User: The target is a bacterial CULT domain-containing protein.

Target sequence: MERTTERGFDLREDRKPEEQTPGRAGVLGEAEGRLLCLACGHPITSLRERISVGGAHQHTFANPAGFVFRIGCFGRAPGCVQAGRPTLEHTWFSGQAWRYALCGGCRTHLGWAFQDVRSGFFGLILDRLLETGGQDPGPSDS

Starting minibinder: NLIEEIEIIEDEEGGFIEVAALTKKENYDKVAEYVKEKLREMGYEVVEQLNQIKSEKKAYAVIIGRKKQ

Here is the predicted structure of the unmutated complex.
Amino acid sequence: MERTTERGFDLREDRKPEEQTPGRAGVLGEAEGRLLCLACGHPITSLRERISVGGAHQHTFANPAGFVFRIGCFGRAPGCVQAGRPTLEHTWFSGQAWRYALCGGCRTHLGWAFQDVRSGFFGLILDRLLETGGQDPGPSDS
Amino acid sequence: NLIEEIEIIEDEEGGFIEVAALTKKENYDKVAEYVKEKLREMGYEVVEQLNQIKSEKKAYAVIIGRKKQ
């Protein structure tokens, strides 16, 4: 099945769907920026918690009502609380049930918690988060 | 009768309450308004309403309230 090989496009290597993703997953440990709720400033997670799911960190999905969300995947989001009941209906990640993920401080809807039998992750709506902290110039050096 | 299942979770420390009420989609608006009215009677202001589709015919009205100060 090399009709689609690449150059950069190779079905046998499965990098196609989001060929960009394996490499991005490999840098998850170097990100240190904090991610806050854009609406209220409550600490939600950090760039250290970024992971790749389905071959990518970022995904763009539409819900059944046609609203489009650009989400980032995170292994943990301690600043979130979960709401609703676990359900597979309309899940974006096959086999993973979801609940809403809300800001723990103000309850703004920030995304979804996805889970399967062994583990879970958070898909957070990136334009509802504010990145800060990890890129500061440094405290007193200058 | 219109509410087929209901789950109530209170965060006493933060003053929040979640109600997830399962209903047929045709009754969603009525159920959501009923739950909001009851939360207001209990001293909460409604801060979030989420529609969690359960199946082709059913959804949860997920209503979040915050205790008034």
């Amino acid at each position: 099945m090399e009709r689609t090989t690449e150059r950069g496009f190779d079905l046998r290597e499965d990098r196609k769907p989001e060929e960009q993703t394996p490499g991005r997953a490999g840098v998850l440990g170097e990100a240190e920026g904090r991610l806050l709720c854009l609406a209220c400033g409550h600490p939600i997670t950090s760039l250290r918690e970024r992971i790749s799911v389905g071959g990518a960190h970022q995904h763009t999905f539409a819900n059944p009502a046609g609203f489009v969300f650009r989400i980032g995947c995170f292994g943990r989001a301690p600043g979130c609380v979960q709401a609703g009941r676990p359900t597979l209906e309309h899940t974006w990640f096959s086999g993973q049930a979801w609940r809403y993920a809300l800001c723990g401080g103000c309850r703004t809807h920030l995304g979804w918690a996805f889970q399967d039998v062994r583990s879970g992750f958070f898909g957070l709506i990136l334009d509802r988060l504010l990145e800060t902290g990890g890129q500061d110039p440094g405290p007193s050096d200058s | 009768n219109l509410i087929e299942e209901i789950e109530i979770i209170e965060d006493e420390e933060g003053g929040f309450i979640e109600v997830a009420a399962l209903t047929k989609k045709e009754n969603y608006d009525k159920v959501a308004e009923y739950v909001k009215e009851k939360l207001r009677e209990m001293g909460y202001e409604v801060v979030e309403q989420l529609n969690q589709i359960k199946s082709e015919k059913k959804a949860y009205a997920v209503i979040i309230g915050r205790k008034k100060q």

All structures and binding outcomes here are computational estimates, and none has been measured.

What happens on changing the binder's glutamate 5 to asparagine, glutamate 48 to aspartate and tyrosine 60 to asparagine?

Model: The modelled interaction gets much weaker, so the starting design remains the baseline. Binder Glu5 forms a salt bridge with target Arg85, Tyr60 rests against that arginine, and Glu48 hydrogen-bonds to the backbone of target His109. The shorter replacements may fail to reach these partners, but the variant cannot be placed reliably, so its contacts are unknown.

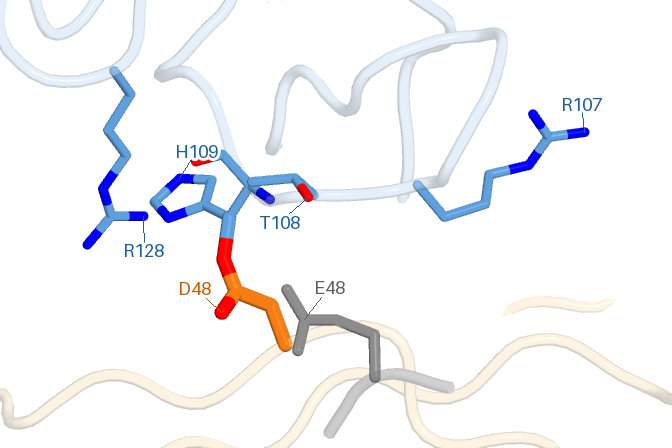
Glutamate 48 to aspartate, with the old side chain gray, the new one orange, and target Arg107, Thr108, His109 and Arg128 blue. Here and below, any dashes link polar atoms that lie close in one sampled model; some don't hold up in repeat predictions, and the text doesn't count them.

User: What about glutamate 7 to lysine, isoleucine 9 to valine and asparagine 51 to phenylalanine?

Model: This variant scores far below the baseline and has no dependable pose. Binder Glu7 pairs with target Arg85, which a lysine would probably repel. Ile9 has no steady target contact, and Asn51 bonds to target Tyr100 through its backbone, so the part their swaps play is unclear.

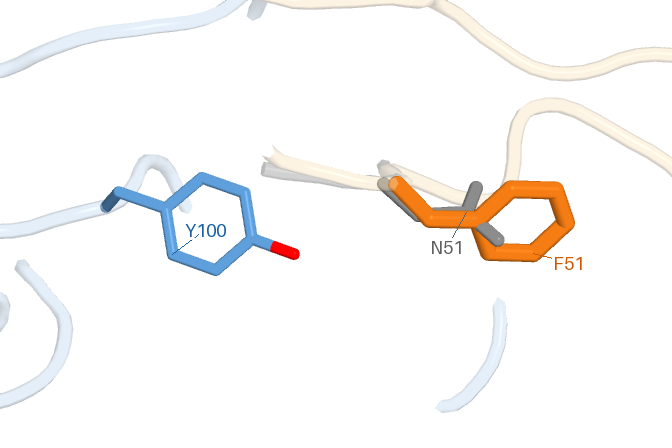
Asparagine 51 to phenylalanine beside target Tyr100, overlaid on the baseline pose.

User: And phenylalanine 16 to tryptophan with valine 62 to methionine?

Model: It comes out behind in the prediction. Binder Phe16 lies against target Arg107, while Val62 just grazes target Ala83 and Gly84. Both replacements are larger and might crowd these spots, though the new arrangement is too uncertain to tell.

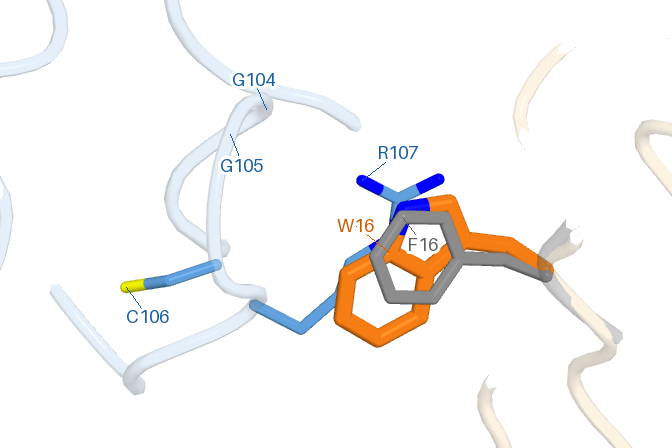
Phenylalanine 16 to tryptophan near target Cys106 and Arg107, overlaid on the baseline pose.

User: How do glutamate 5 to arginine, glutamate 7 to leucine and glutamate 18 to glutamine fare?

Model: The predicted effect is strongly negative, with no clear binding position. Both acids that pair with target Arg85 are gone, and one becomes a positive charge, plausibly turning attraction into repulsion. Binder Glu18 touches target Ala83 and hydrogen-bonds to the Gly84 backbone; whether glutamine could do likewise is unresolved.

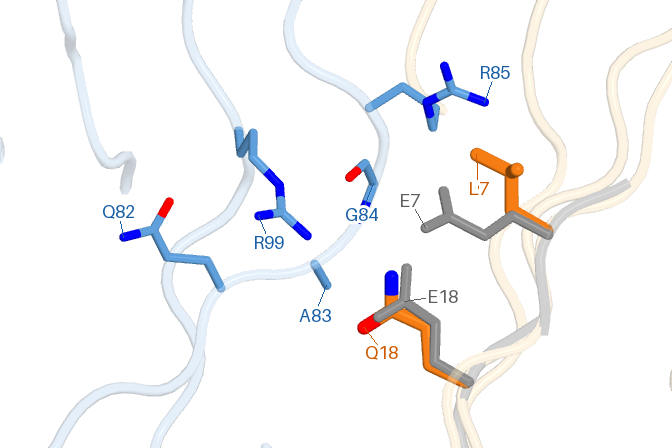
Glutamate 18 to glutamine and glutamate 7 to leucine near target Ala83, Gly84 and Arg85, overlaid on the baseline pose.

User: What comes of glutamate 7 to tyrosine, glutamate 48 to proline and isoleucine 64 to proline?

Model: This is expected to be a much weaker binder. In the baseline, Glu7 pairs with target Arg85, Glu48 bonds to target His109, and Ile64 sits against target Leu102 and Arg107. No trustworthy pose emerges. Proline lacks the backbone hydrogen used in strand pairing, so placing it in the third and fourth strands may distort the binder's sheet.

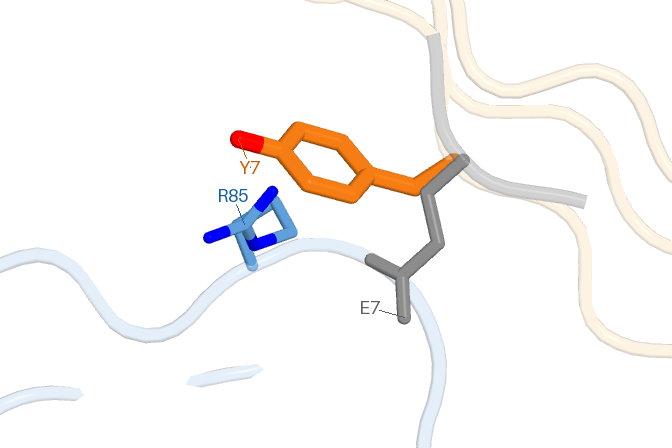
Glutamate 7 to tyrosine beside target Arg85, overlaid on the baseline pose.

User: How about glutamate 7 to lysine with isoleucine 53 to proline?

Model: The pair falls far behind in the prediction, leaving the binder's placement uncertain. Binder Ile53 offers a nonpolar surface to target Pro64 and His90. Proline could disrupt that strand, while lysine reverses a charge facing target Arg85. Either could account for the loss.

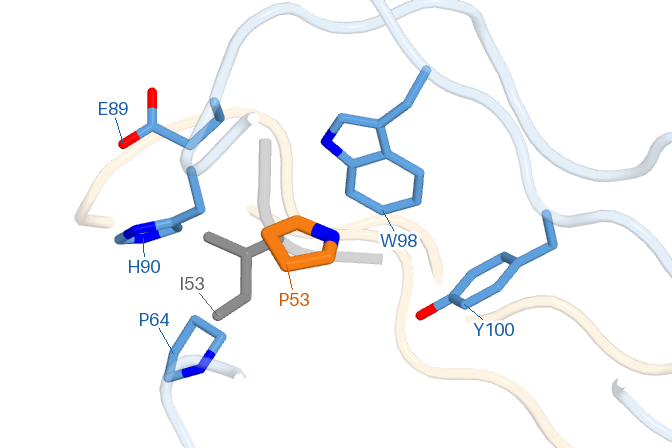
Isoleucine 53 to proline near target Pro64 and His90, overlaid on the baseline pose.

User: What if the swaps are leucine 50 to phenylalanine, glutamine 52 to arginine and isoleucine 64 to methionine?

Model: The modelled interaction weakens sharply. Binder Gln52 nestles among target Gly84, Arg85, Thr87, Trp98 and Tyr100, hydrogen-bonding to the Arg85 backbone. Leu50 meets target Tyr100, Leu102 and His109, and Ile64 shares Leu102. The new contacts are undetermined, but extra bulk and a positive charge beside Arg85 could both interfere.

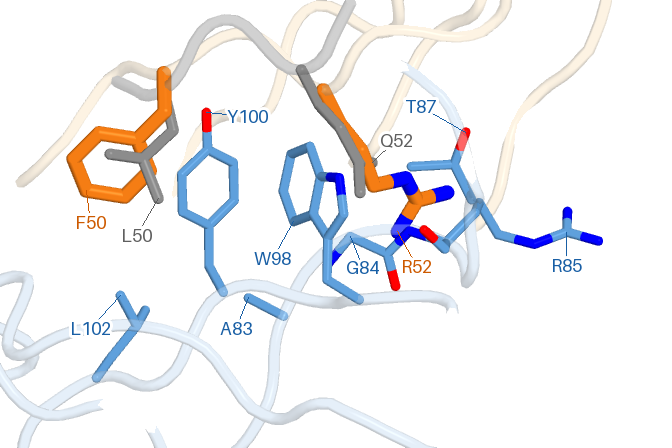
Glutamine 52 to arginine and leucine 50 to phenylalanine near target Arg85, Trp98 and Tyr100, overlaid on the baseline pose.

User: And glutamate 5 to threonine, isoleucine 53 to tyrosine and isoleucine 64 to tryptophan?

Model: That combination scores far below the baseline and yields no convincing complex. Threonine cannot keep the salt bridge to target Arg85. Large rings may also fit poorly where the isoleucines sit, one against target Pro64 and His90, the other against target Leu102 and Arg107.

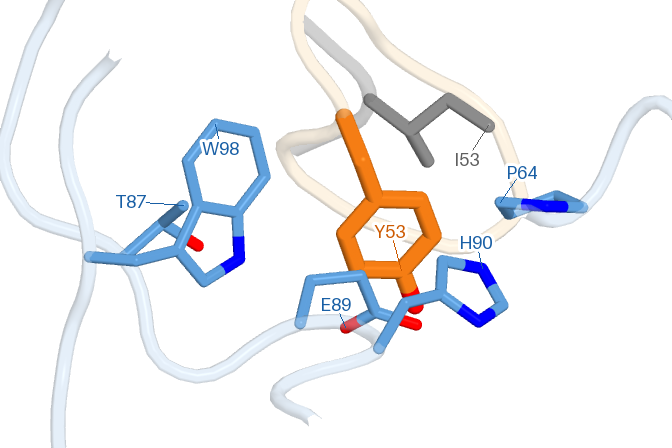
Isoleucine 53 to tyrosine near target Pro64, His90 and Trp98, overlaid on the baseline pose.

User: What do glutamate 5 to methionine, glutamine 52 to leucine and serine 55 to glutamate do?

Model: Their predicted effect is large and negative. Methionine gives up the charge pairing with target Arg85, and leucine's side chain cannot hydrogen-bond to that residue's backbone. Binder Ser55 lightly touches target Glu89, but without a reliable pose there is no telling where its replacement points.

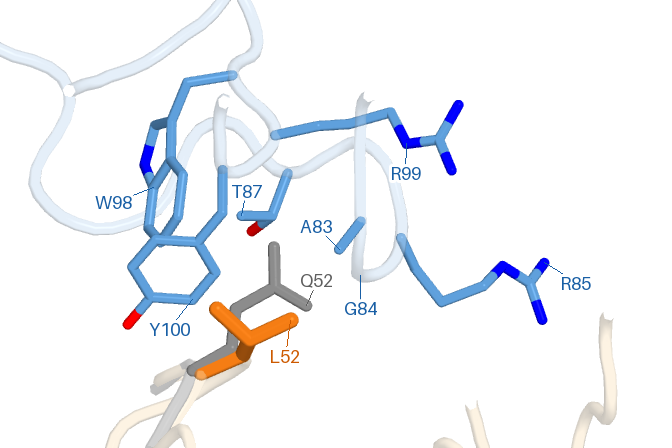
Glutamine 52 to leucine near target Arg85, Thr87 and Trp98, overlaid on the baseline pose.

User: What about glutamine 52 to phenylalanine with valine 62 to serine?

Model: A much weaker binder is expected, and its position is unsettled. Although target Trp98 and Tyr100 offer aromatic neighbours, phenylalanine lacks the amide that bonds to the target's Arg85 backbone, which may matter more. Serine also reduces the nonpolar surface near target Ala83 and Gly84.

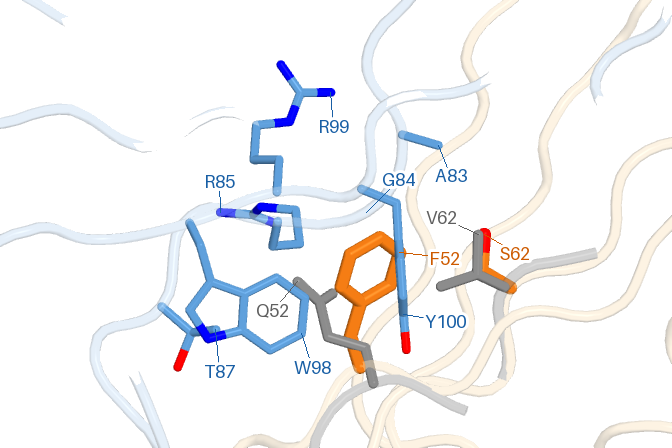
Glutamine 52 to phenylalanine and valine 62 to serine near target Gly84, Arg85 and Trp98, overlaid on the baseline pose.

User: And glutamate 48 to tryptophan with glutamine 52 to leucine?

Model: This comes out far behind in the prediction, without a credible docked arrangement. The original side chains hydrogen-bond to the target backbone, at His109 and Arg85 respectively. Every variant replacing binder Gln52 fares badly, suggesting that its amide matters, though none changes it alone.

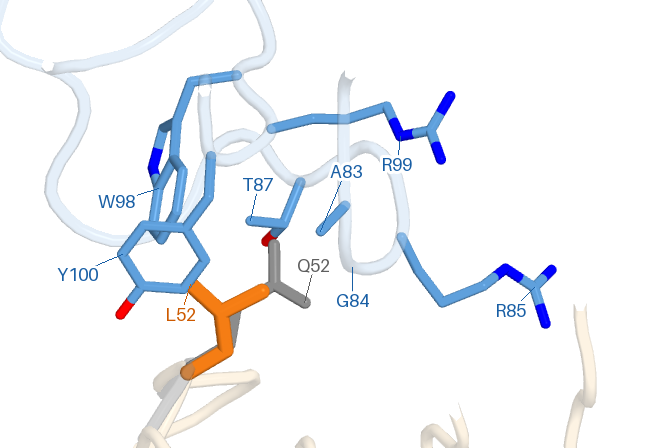
Glutamine 52 to leucine near target Gly84, Arg85 and Tyr100, overlaid on the baseline pose.

User: How do phenylalanine 16 to glutamate and glutamate 18 to phenylalanine fare?

Model: They score far below the baseline. The binder loses the ring lying against target Arg107 and the carboxylate bonded to the backbone of target Gly84. An acid could in principle pair with Arg107, but no dependable pose supports that here.

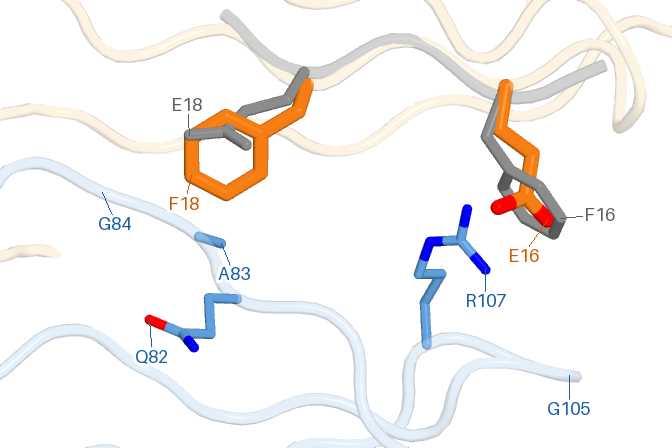
Glutamate 18 to phenylalanine and phenylalanine 16 to glutamate near target Ala83, Gly84 and Arg107, overlaid on the baseline pose.

User: What comes of glycine 14 to arginine, alanine 20 to asparagine and asparagine 51 to methionine?

Model: The modelled interaction gets much stronger, and this variant becomes the baseline. On the binder's second strand, Ala20 has no steady target contact, whereas Asn20 brushes target Gly84 and Arg85. Met51 keeps the backbone hydrogen bond to target Tyr100, and loop position 14 has no lasting contact before or after. The pose shifts, and binder Leu50 loses touch with target Leu102. These modest differences neither explain so large a gain nor single out a swap.

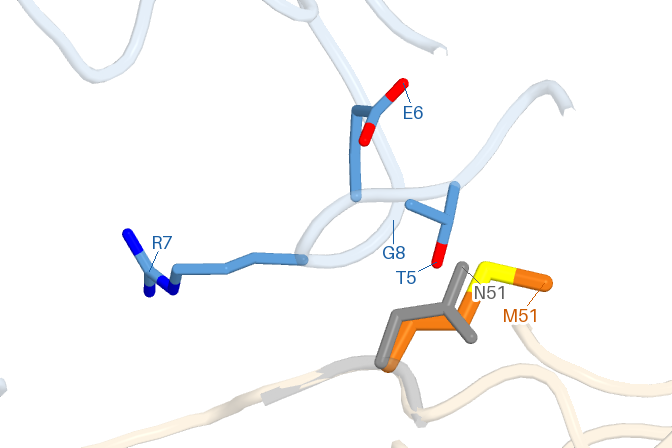
Asparagine 51 to methionine near target Thr5, Glu6, Arg7 and Gly8, with the old binder overlaid on the new pose.

User: From there, what about asparagine 20 to glutamine and tyrosine 28 to aspartate?

Model: The variant comes out ahead in the prediction, and both swaps carry forward. The pose moves again, with Gln20 settling against target Gly84 and hydrogen-bonding to Arg85. Its extra methylene plausibly brings the amide within reach. Position 28, in the binder's helix, makes no steady target contact either way, but could contribute indirectly.

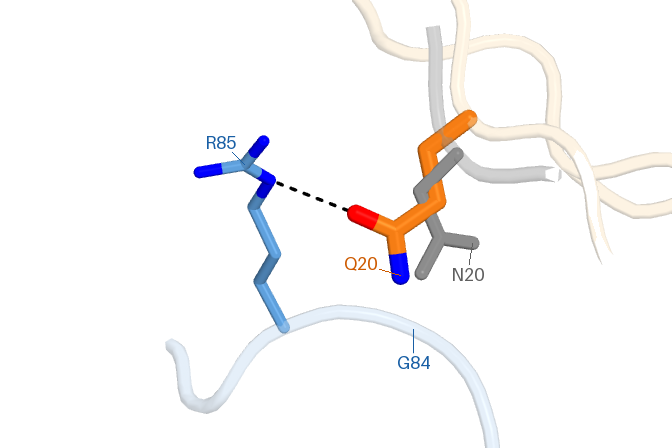
Asparagine 20 to glutamine beside target Gly84 and Arg85.

User: And leucine 50 to methionine, methionine 51 to aspartate and lysine 54 to leucine?

Model: The predicted effect is strongly negative, so the baseline stays. Despite a shifted pose, Met50 touches target Tyr100, Leu102 and His109, just as Leu50 does in the current baseline. Asp51 retains the backbone bond to target Tyr100, and Leu54 skims target Thr87 as well as the Glu89 that lysine grazes. The contacts leave the drop unexplained, though aspartate generally suits strands poorly.

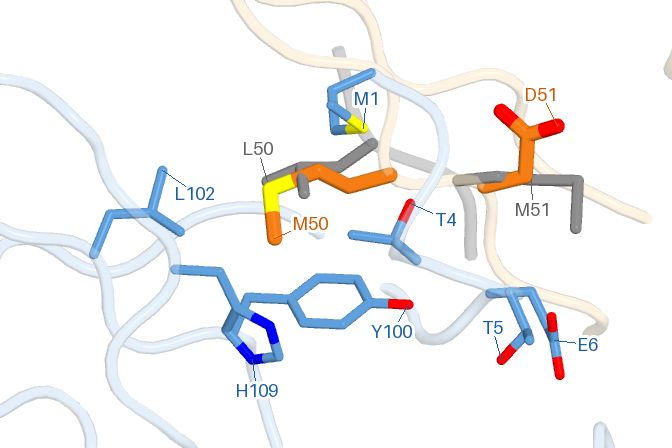
Leucine 50 to methionine and methionine 51 to aspartate near target Tyr100, Leu102 and His109.

User: What happens with phenylalanine 16 to serine, tyrosine 60 to phenylalanine and isoleucine 64 to arginine?

Model: This is expected to be a far weaker binder, with no well-defined pose. Binder Phe16 and Ile64 both lean on target Arg107, so losing the ring and adding a positive charge probably suit that patch badly. In this baseline, Tyr60 also hydrogen-bonds to target Arg85, which phenylalanine's side chain cannot do.

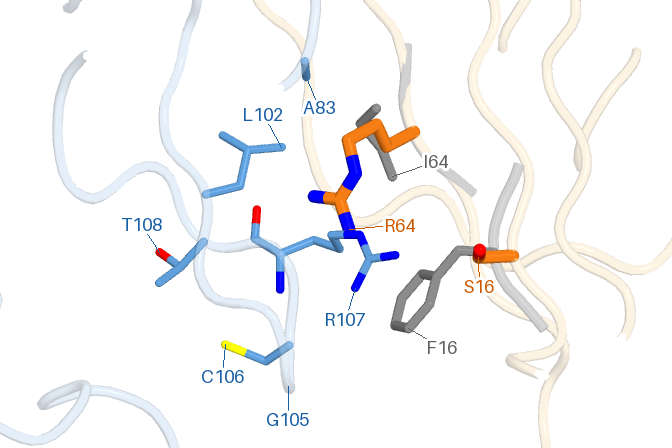
Isoleucine 64 to arginine and phenylalanine 16 to serine near target Leu102 and Arg107, overlaid on the baseline pose.

User: How about glutamine 49 to lysine, serine 55 to aspartate and glutamate 56 to lysine?

Model: This variant scores above the baseline and replaces it. None of these positions, in the binder's third strand and the following loop, holds a steady target contact before or after, and binder Tyr60 loses its hydrogen bond to target Arg85. The contacts do not account for the gain; altered surface charge is one possibility.

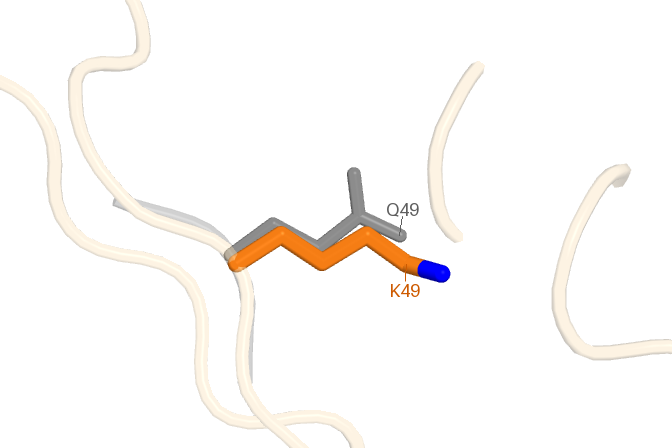
Glutamine 49 to lysine, with no target residue near enough to be drawn.

User: And leucine 50 to methionine with methionine 51 to glutamine?

Model: The modelled interaction gets much weaker, and neither swap is kept. Met50 stays against target Tyr100 but trades His109 for Leu102, while Gln51 preserves the backbone bond to Tyr100. Binder Glu48 gains contact with target Thr108, and Tyr60 regains its bond to target Arg85, so the contacts offer no clear cause. Both variants that introduce Met50 also remove Met51, leaving either change a suspect.

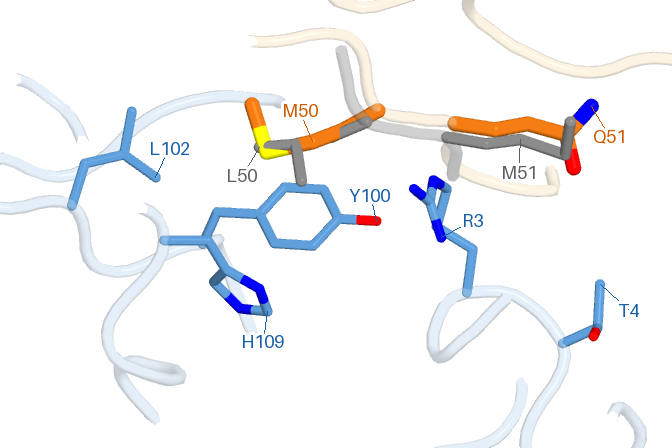
Leucine 50 to methionine and methionine 51 to glutamine near target Tyr100, Leu102 and His109.

User: Which design is best overall?

Model: The one carrying glycine 14 to arginine, alanine 20 to glutamine, tyrosine 28 to aspartate, glutamine 49 to lysine, asparagine 51 to methionine, serine 55 to aspartate and glutamate 56 to lysine. It is expected to be a much stronger binder than the start, and its interface is modelled with confidence.

Its sequence: NLIEEIEIIEDEERGFIEVQALTKKENDDKVAEYVKEKLREMGYEVVEKLMQIKDKKKAYAVIIGRKKQ

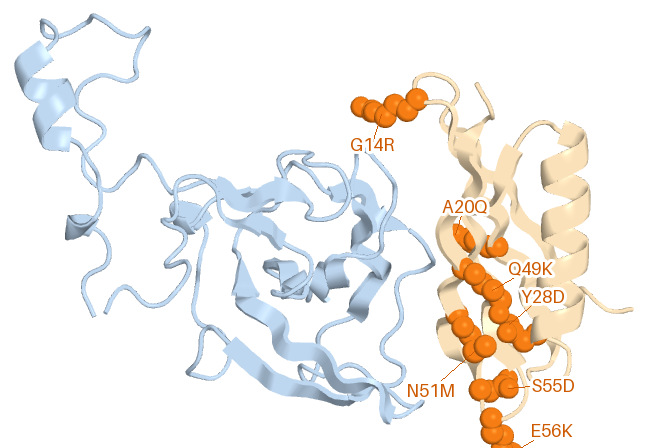
The whole final complex, with the target pale blue, the binder pale orange and side chains that differ from the start as orange spheres.

User: What does this target want from a binder?

Model: The predictions favor pairing each of two target arginines with an acid and an aromatic ring. Arg85 takes a salt bridge from binder Glu7, packing from Tyr60 and a hydrogen bond from Gln20; the starting bridge from Glu5 is absent in the final model. Arg107 takes a salt bridge from binder Asp11 and packing from Phe16.

They also favor polar side chains that reach the target backbone: binder Glu18 to Gly84, Gln52 to Arg85, and Glu48 to His109. Moderately sized aliphatic residues fill in, with binder Leu50 on target Tyr100 and His109, Ile53 on target Pro64 and His90, Val62 on target Gly84, and Ile64 on target Leu102 and Arg107. Binder Met51 bonds through its backbone to target Tyr100 and is best kept together with Leu50.

The predictions disfavor positive charges facing those arginines, prolines in the strands, bulkier rings at the packing positions, and replacing binder Gln52. Since every variant combines swaps, these preferences for individual positions remain inferences.